# Nanobody variants against ribosomal protein bS20

The target is bacterial bS20, a protein of the small ribosomal subunit. The site is largely helical and joins two separate stretches of its chain, with hydrophobic side chains lying among lysines and arginines. The binder is a 124-residue nanobody (VHH).

Target sequence: MAHHKSAIKRIRTEQKARSRNRYYKRRVKEAIKSVLSSQNKEEALENFKRTVSLLDKLVNKRIFHRNKAANRKAKLARYINSLEQ

Starting binder sequence: QLQLVESGGGLVQAGGSLRLSCTASGRYYAIGWFRQGPGKEREFVASIDSLFDFTYYADSVKGRFTISRDNAKNTLYLQMNSLKSEDTAVYYCAKATEPRDIWNFPGGEGIDVWGKGTRVTVSS

Modelled complex:
């Protein structure tokens, strides 16, 4: 009986983590899309700063892997540098 | 830029499925599908960006069509499920090669390369 209670708690904790992770992954996707949908380089840079802040926050919370965050930042920076003023 | 080559069109019954393919070479920032039905203007169907593989869909096909790509084969796919007679059209593959065109792709502006089209007919 004790092992069953421990297993049930573990299942509930995992379900909460999956839901939280799905929510934050959607927020990251939306933030990156805002950079891609910017009308000029200045707007793209502004949205990029917000996206970096979000990614750093999620890495600190251990919701998002540091290497994945770095890769996304690098891709966005290259994209922004390819834009004309 | 090399031409885009579509394939996979044909006759299918309503409710059926069909998968379109588009072989695309060269760099692009967005690639996707447009269609033109009888007596209608060309309209956006779906696209995917080359940076993050985010997908974009017209409301009329959302939930029924899935866009994907295989970079190793330089091939773009459109999986069309739950087909309706209203989906009858010539389907065109299209790509845009400028960074800003990712967002503007659904409007058709800035598209550099169009395919010749593949016909899809959905019968009742």
């Amino acid at each position: 009986m004790a092992h069953h209670k421990s297993a049930i708690k573990r299942i509930r904790t995992e379900q909460k983590a999956r839901s939280r992770n799905r929510y934050y992954k959607r927020r990251v996707k939306e933030a990156i899309k805002s950079v891609l949908s910017s009308q000029n380089k200045e707007e793209a840079l502004e949205n990029f700063k917000r996206t970096v802040s979000l990614l750093d926050k999620l890495v600190n919370k251990r919701i998002f892997h540091r290497n994945k965050a770095a890769n996304r930042k690098a891709k966005l920076a290259r994209y922004i540098n390819s834009l004309e003023q | 830029q090399l031409q885009l080559v579509e394939s996979g069109g044909g006759l299918v019954q309503a409710g059926g499925s069909l998968r379109l393919s588009c072989t695309a070479s060269g760099r692009y920032y967005a690639i996707g599908w447009f269609r033109q039905g009888p007596g209608k203007e060309r309209e956006f169907v779906a696209s995917i960006d080359s940076l993050f593989d985010f997908t974009y869909y017209a409301d009329s096909v959302k939930g029924r069509f899935t866009i994907s790509r295989d970079n190793a084969k330089n091939t773009l796919y459109l999986q069309m499920n739950s087909l309706k007679s209203e989906d009858t059209a010539v389907y065109y593959c299209a790509k845009a090669t400028e960074p800003r065109d990712i967002w503007n792709f659904p409007g058709g502006e800035g598209i550099d390369v169009w395919g010749k089209g593949t016909r899809v007919t959905v019968s009742s």

Numbering is sequential along each chain and follows no antibody scheme. All structures and binding outcomes here are computed predictions, not measurements.

The starting binder meets the target through L51, F52, F54 and Y56 in and beside its second complementarity-determining loop (CDR2), and through P99 and W103 in the third (CDR3). Each candidate is made from, and compared with, the baseline, which is the best design so far.

## 1. F54->E and W103->H

Binder F54 in CDR2 rests against target K29, I32, K33 and L36, while W103 in CDR3 lies on target S37. In this model, the two replacements appear to leave the binder far worse at binding the target.

The candidate cannot be placed reliably, and the baseline stands. A charged glutamate probably suits target I32 and L36 poorly despite the nearby lysines, although the smaller, more polar ring at 103 may contribute.

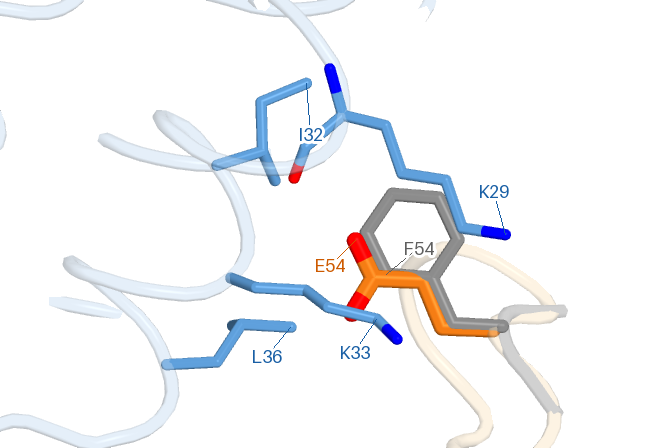
F54->E, laid onto the earlier design's pose near target K29, I32, K33 and L36, with the old side chain gray, the new one orange and target residues blue. In every panel, a dashed line is a polar contact in that particular model; only those that persist from model to model count as bonds in the text.

## 2. R100->K

Binder R100 in CDR3 only grazes target Q39, Y79, L83 and E84. Introducing R100->K is predicted to keep affinity about the same.

Lysine brushes target Y79 and L83. Both side chains are long and positively charged, which likely makes them interchangeable at so loose a contact. The baseline retains arginine.

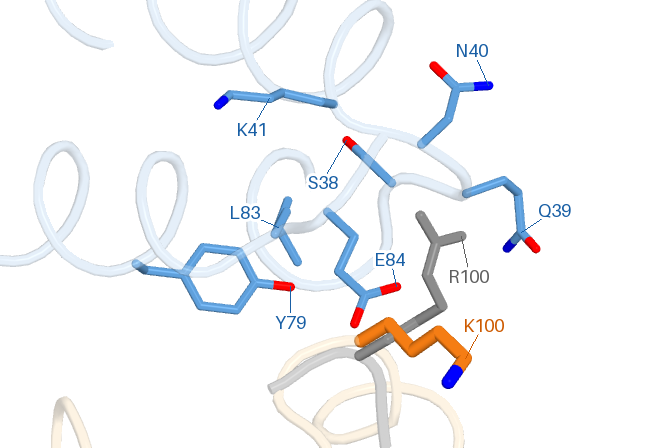
R100->K, with target residues including Q39, Y79, L83 and E84.

## 3. F54->H and I102->F

Binder F54 covers target K29, I32, K33 and L36, and I102 in CDR3 lightly touches target L36 and Y79. In the mutant carrying both replacements, predicted binding is greatly diminished.

No dependable pose emerges, and neither replacement is kept. Histidine preserves a ring but may be too polar for this patch, and phenylalanine may crowd position 102. The pairing leaves the cause open.

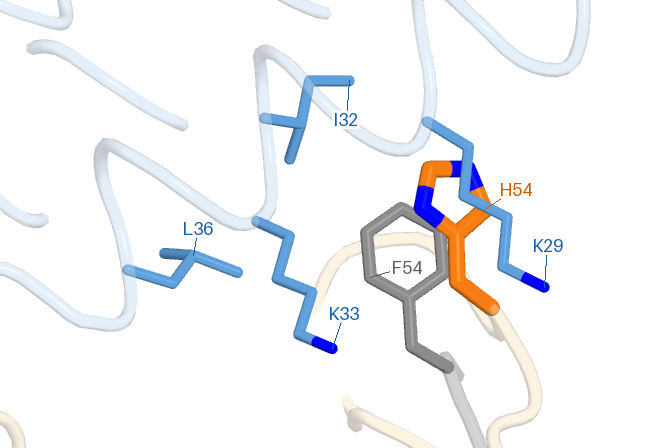
F54->H beside target K29, I32, K33 and L36.

## 4. W103->V and N104->R

Here two adjacent CDR3 replacements are examined. Binder W103 contacts target S37, whereas N104 has no consistent partner on the target. Predicted binding is enhanced by the pair, and this candidate becomes the baseline.

V103 touches target L36 as well as S37, R104 makes no lasting contact, and binder P99 loses its contact with target S82. Valine may fit well against the leucine, or arginine may influence the loop indirectly. Neither can be credited alone.

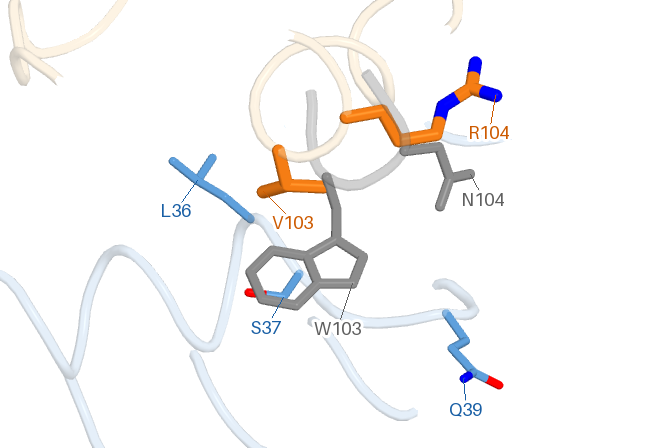
W103->V and N104->R, with target L36, S37 and Q39.

## 5. P99->M

Binder P99 in CDR3 sits against target Y79. In summary, P99->M is a predicted improvement, and it joins the baseline.

Methionine keeps the Y79 contact and also reaches target R78. In CDR2, binder L51 now packs against target K75, and T55 gains a backbone hydrogen bond to target K33. The long, flexible side chain probably covers the tyrosine ring and the arginine's hydrocarbon stem better than proline can. Removing proline's backbone constraint may also help the binder settle.

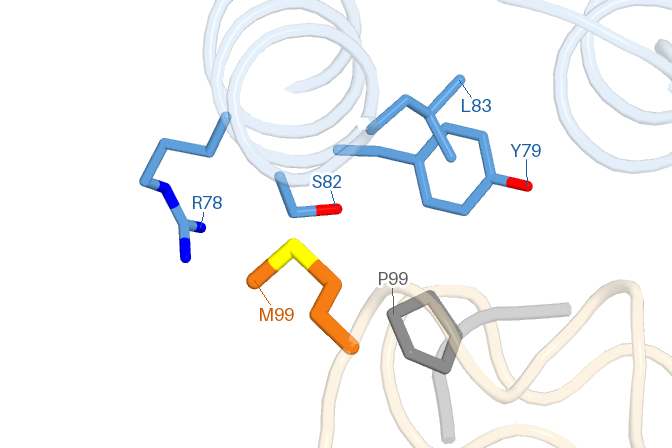
P99->M near target R78, Y79, S82 and L83.

## 6. F54->A and V103->I

Binder F54 lies across target K29, I32, K33 and L36, and V103 meets target L36 and S37. In this model, the replacements appear to leave the binder much worse at binding the target.

The binding geometry is uncertain, and the baseline is unchanged. Isoleucine adds only one carbon, whereas alanine removes the whole ring. Lost hydrophobic coverage at 54 is therefore the likelier cause, though it is not isolated.

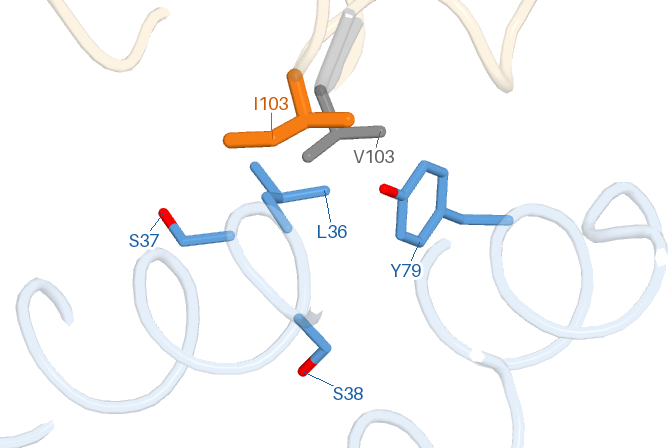
V103->I with target L36, S37, S38 and Y79.

## 7. L51->Y and F52->N

In CDR2, binder L51 forms a backbone hydrogen bond to target K75 and leans on K75 and Y79. Binder F52 spans both stretches of the site, touching target I32, L36, R72, K75 and L76. Introducing these replacements sharply lowers predicted affinity.

The candidate has no trustworthy pose and is dropped. A small, polar asparagine probably cannot fill the space among target I32, L36 and L76, and the bulkier tyrosine may add a problem of its own.

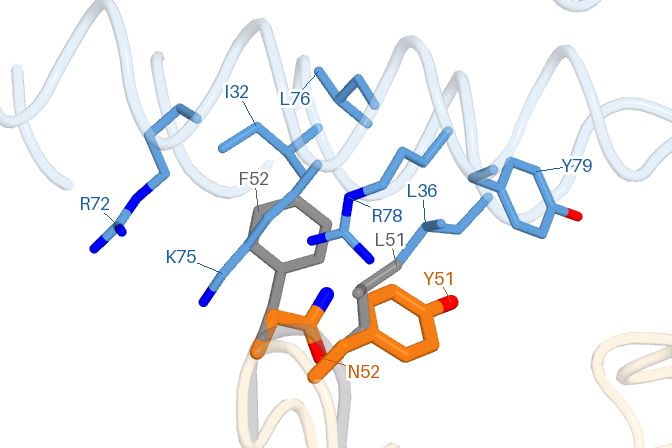
F52->N and L51->Y, laid onto the earlier design's pose, with target I32, L36, R72, K75, L76, R78 and Y79.

## 8. L51->Y and F52->L

Binder L51, which contacts target K75 and Y79, again becomes tyrosine, while leucine takes the place of F52 among target I32, L36, R72, K75 and L76. For this mutant, computed target binding is greatly diminished.

Its placement is unresolved, and the baseline holds. Hydrophobicity alone may be insufficient at 52, where a broad, flat ring could matter. However, this candidate shares L51->Y with the previous one, so tyrosine could account for both losses.

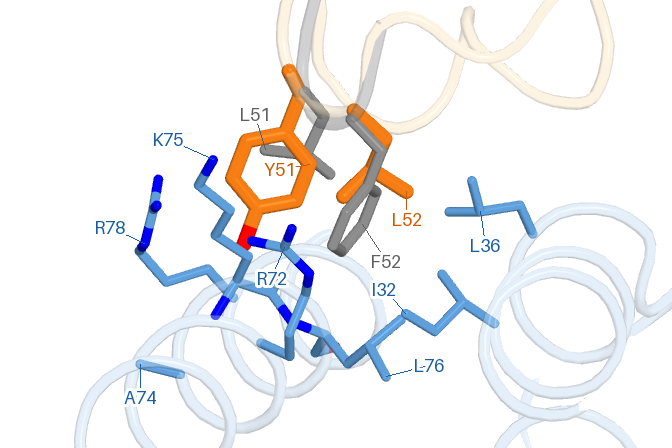
F52->L and L51->Y, laid onto the earlier design's pose, with target residues including I32, L36, R72, K75 and L76.

## 9. I102->S

Here I102->S is examined, at a CDR3 position that only skims target Y79 in the baseline. Predicted binding is greatly diminished by it, so isoleucine stays.

Serine has no stable contact, and the binder shifts. Binder T55 loses its backbone hydrogen bond to target K33, M99 leaves target R78, and V103 leaves target S37. These losses across both loops suggest that isoleucine's hydrophobic bulk supports the shape of the binding surface, despite its slight direct contact.

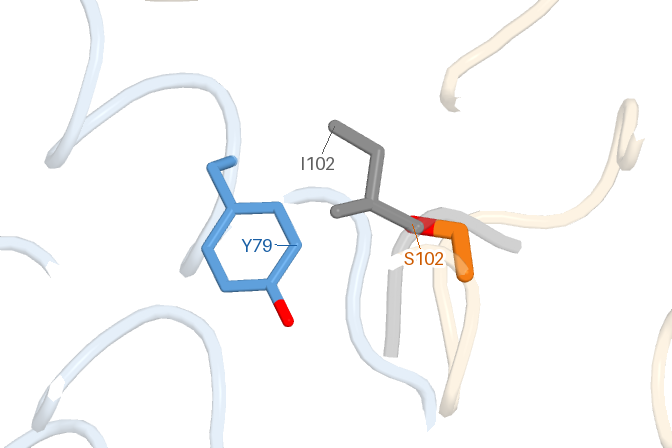
I102->S beside target Y79.

## 10. M99->T and V103->L

In CDR3, binder M99 lies along target R78 and Y79, and V103 touches target L36 and S37. Taken together, the replacements amount to a large predicted setback and are not kept.

New contacts cannot be assigned with confidence. Threonine may be too short and polar to reproduce methionine's packing, while leucine's different branching could disturb position 103.

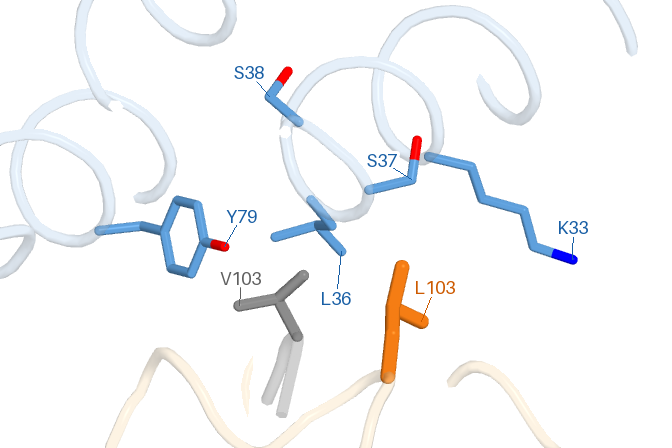
V103->L with target K33, L36, S37, S38 and Y79.

## 11. F52->E and F54->D

Binder F52 and F54 share target I32 and L36. The first also touches target R72, K75 and L76, and the second K29 and K33. In this model, the two acidic replacements appear to leave the binder far worse at binding the target.

No credible pose is found, and the baseline remains. Although the site is rich in positive charge, attraction to it probably cannot repay the cost of losing both rings and stripping water from carboxylates placed against hydrophobic residues.

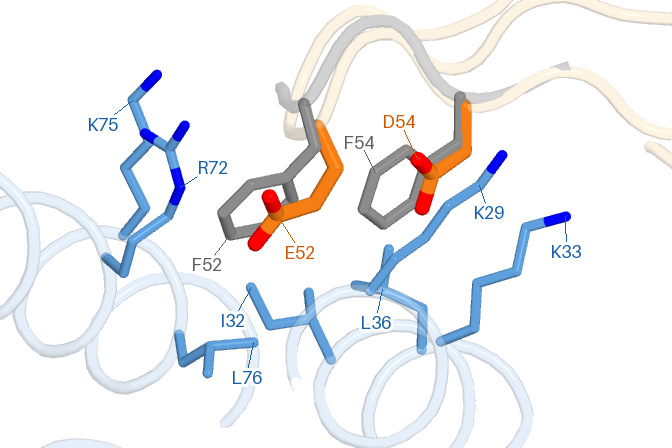
F52->E and F54->D, laid onto the earlier design's pose, with target K29, I32, K33, L36, R72, K75 and L76.

## 12. P106->Q

Binder P106 lies further along CDR3 and has no persistent contact with the target. Introducing P106->Q lowers predicted affinity, and proline is retained.

Glutamine does not engage the target either, yet the binder adopts a different pose. Direct contacts do not explain the result. Proline's rigidity may help hold the loop in shape.

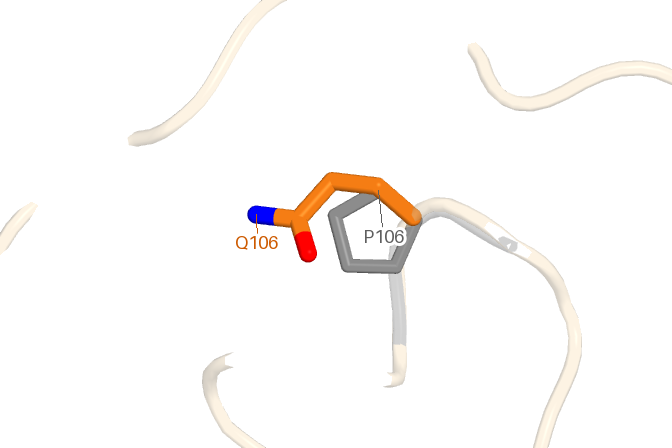
P106->Q, with the old binder laid onto the new pose and no target residue close enough to be drawn.

## 13. R100->S

In the current baseline, binder R100 rests on target S82. In the R100->S mutant, modelled binding is diminished, and the baseline keeps arginine.

Serine makes only glancing contact with target Y79, S82 and L83. Because lysine is tolerated in the starting design, the position probably benefits from length, positive charge or both.

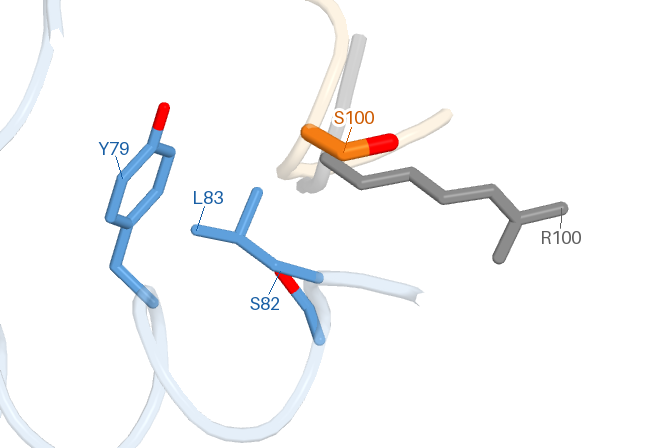
R100->S near target Y79, S82 and L83.

## 14. F54->L and T55->V

Here two neighbouring CDR2 replacements are examined. Binder F54 contacts target K29, I32, K33 and L36, and T55 makes a backbone hydrogen bond to K33. Predicted binding is essentially unaffected, and the baseline stays as it is.

L54 retains target K29, I32 and K33 but not L36, and binder L51 no longer packs against target K75. V55 keeps the backbone bond, which evidently does not need threonine's hydroxyl. The result suggests that a nonaromatic hydrophobic side chain can serve at 54.

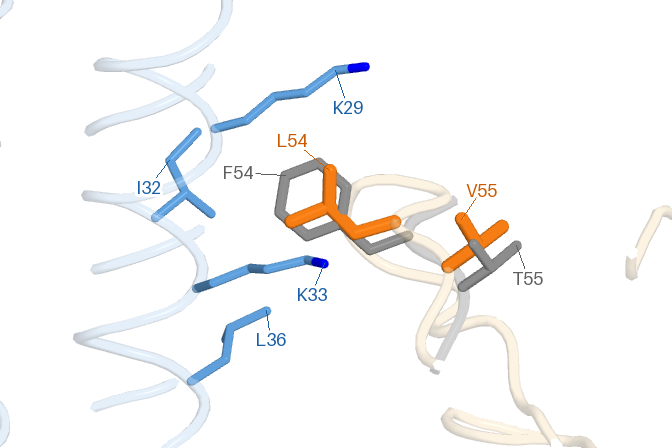
F54->L and T55->V beside target K29, I32, K33 and L36.

## 15. F54->V and V103->W

Binder F54 sits on target K29, I32, K33 and L36. Binder V103, which returns here to the starting tryptophan, touches target L36 and S37. Overall, the pair is a predicted improvement and gives the new baseline.

V54 contacts target K29, K33 and L36, while W103 meets target S37 and Q39. Binder I102 gains packing against target L36, and L51 loses its packing against target K75. A compact valine may preserve enough hydrophobic cover while letting CDR3 settle differently, but the two effects are not separated. Since both directions of the exchange at 103 appear in improved candidates, the preference there may depend on the accompanying replacement.

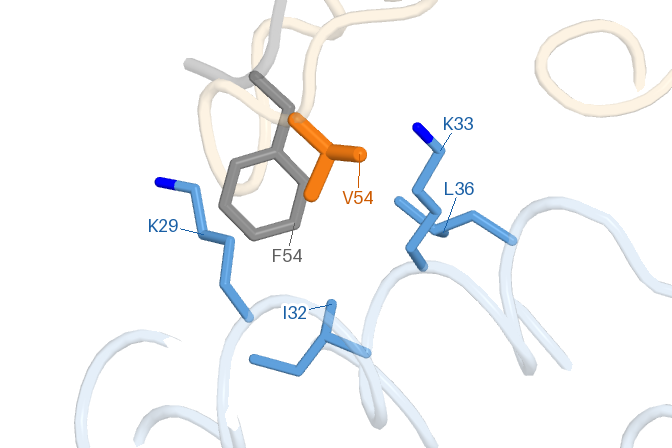
F54->V with target K29, I32, K33 and L36.

## 16. F52->I and I102->L

Binder F52 now makes a backbone hydrogen bond to target K29 alongside its contacts with target I32, L36, R72, K75 and L76. Binder I102 lies against target L36 and Y79. In this model, the replacements appear to leave the binder far worse at binding the target.

The candidate cannot be positioned with confidence and is not carried forward. Both new residues are hydrophobic, so shape probably matters at one or both positions.

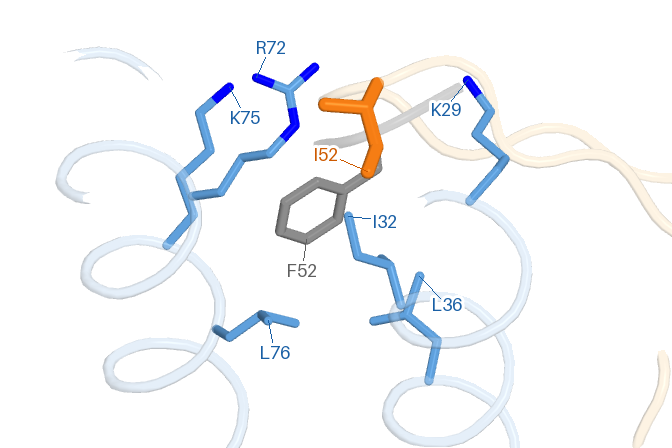
F52->I, laid onto the earlier design's pose, with target K29, I32, L36, R72, K75 and L76.

## Final design and target preferences

The best design is candidate 15, which differs from the start by F54->V, P99->M and N104->R. It is predicted to bind far better than the start, with moderate confidence in the modelled interface.

Final binder sequence: QLQLVESGGGLVQAGGSLRLSCTASGRYYAIGWFRQGPGKEREFVASIDSLFDVTYYADSVKGRFTISRDNAKNTLYLQMNSLKSEDTAVYYCAKATEMRDIWRFPGGEGIDVWGKGTRVTVSS

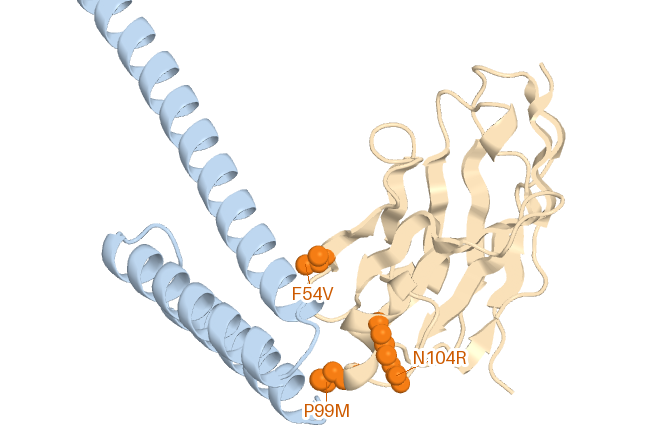
The whole final complex, with the target pale blue, the binder pale orange and the side chains that differ from the start as orange spheres.

The predictions favor hydrophobic coverage of target I32, L36, L76 and Y79. In binder CDR2, this means phenylalanine at 52, bridging the two helical stretches, although every replacement tried there comes with a second change. Position 54 accommodates valine, leucine or phenylalanine. Binder L51, F52 and T55 add backbone hydrogen bonds to target K75, K29 and K33, respectively, and binder Y56 rests against K33.

In CDR3, the predictions favor methionine at 99 along target R78, Y79 and S82, a long basic residue at 100 near target S82 and L83, and isoleucine at 102 against target L36 and Y79. Either tryptophan or valine can serve at 103 beside target S37. Proline is preferred to glutamine at 106, even without a direct contact.

Single replacements argue against serine at 100 or 102. With less certainty, paired replacements argue against tyrosine at 51, loss of the ring at 52, and very small or polar residues at 54. In particular, the predictions disfavor trading the hydrophobic residues at 52 and 54 for acids, despite the positive charge around the site.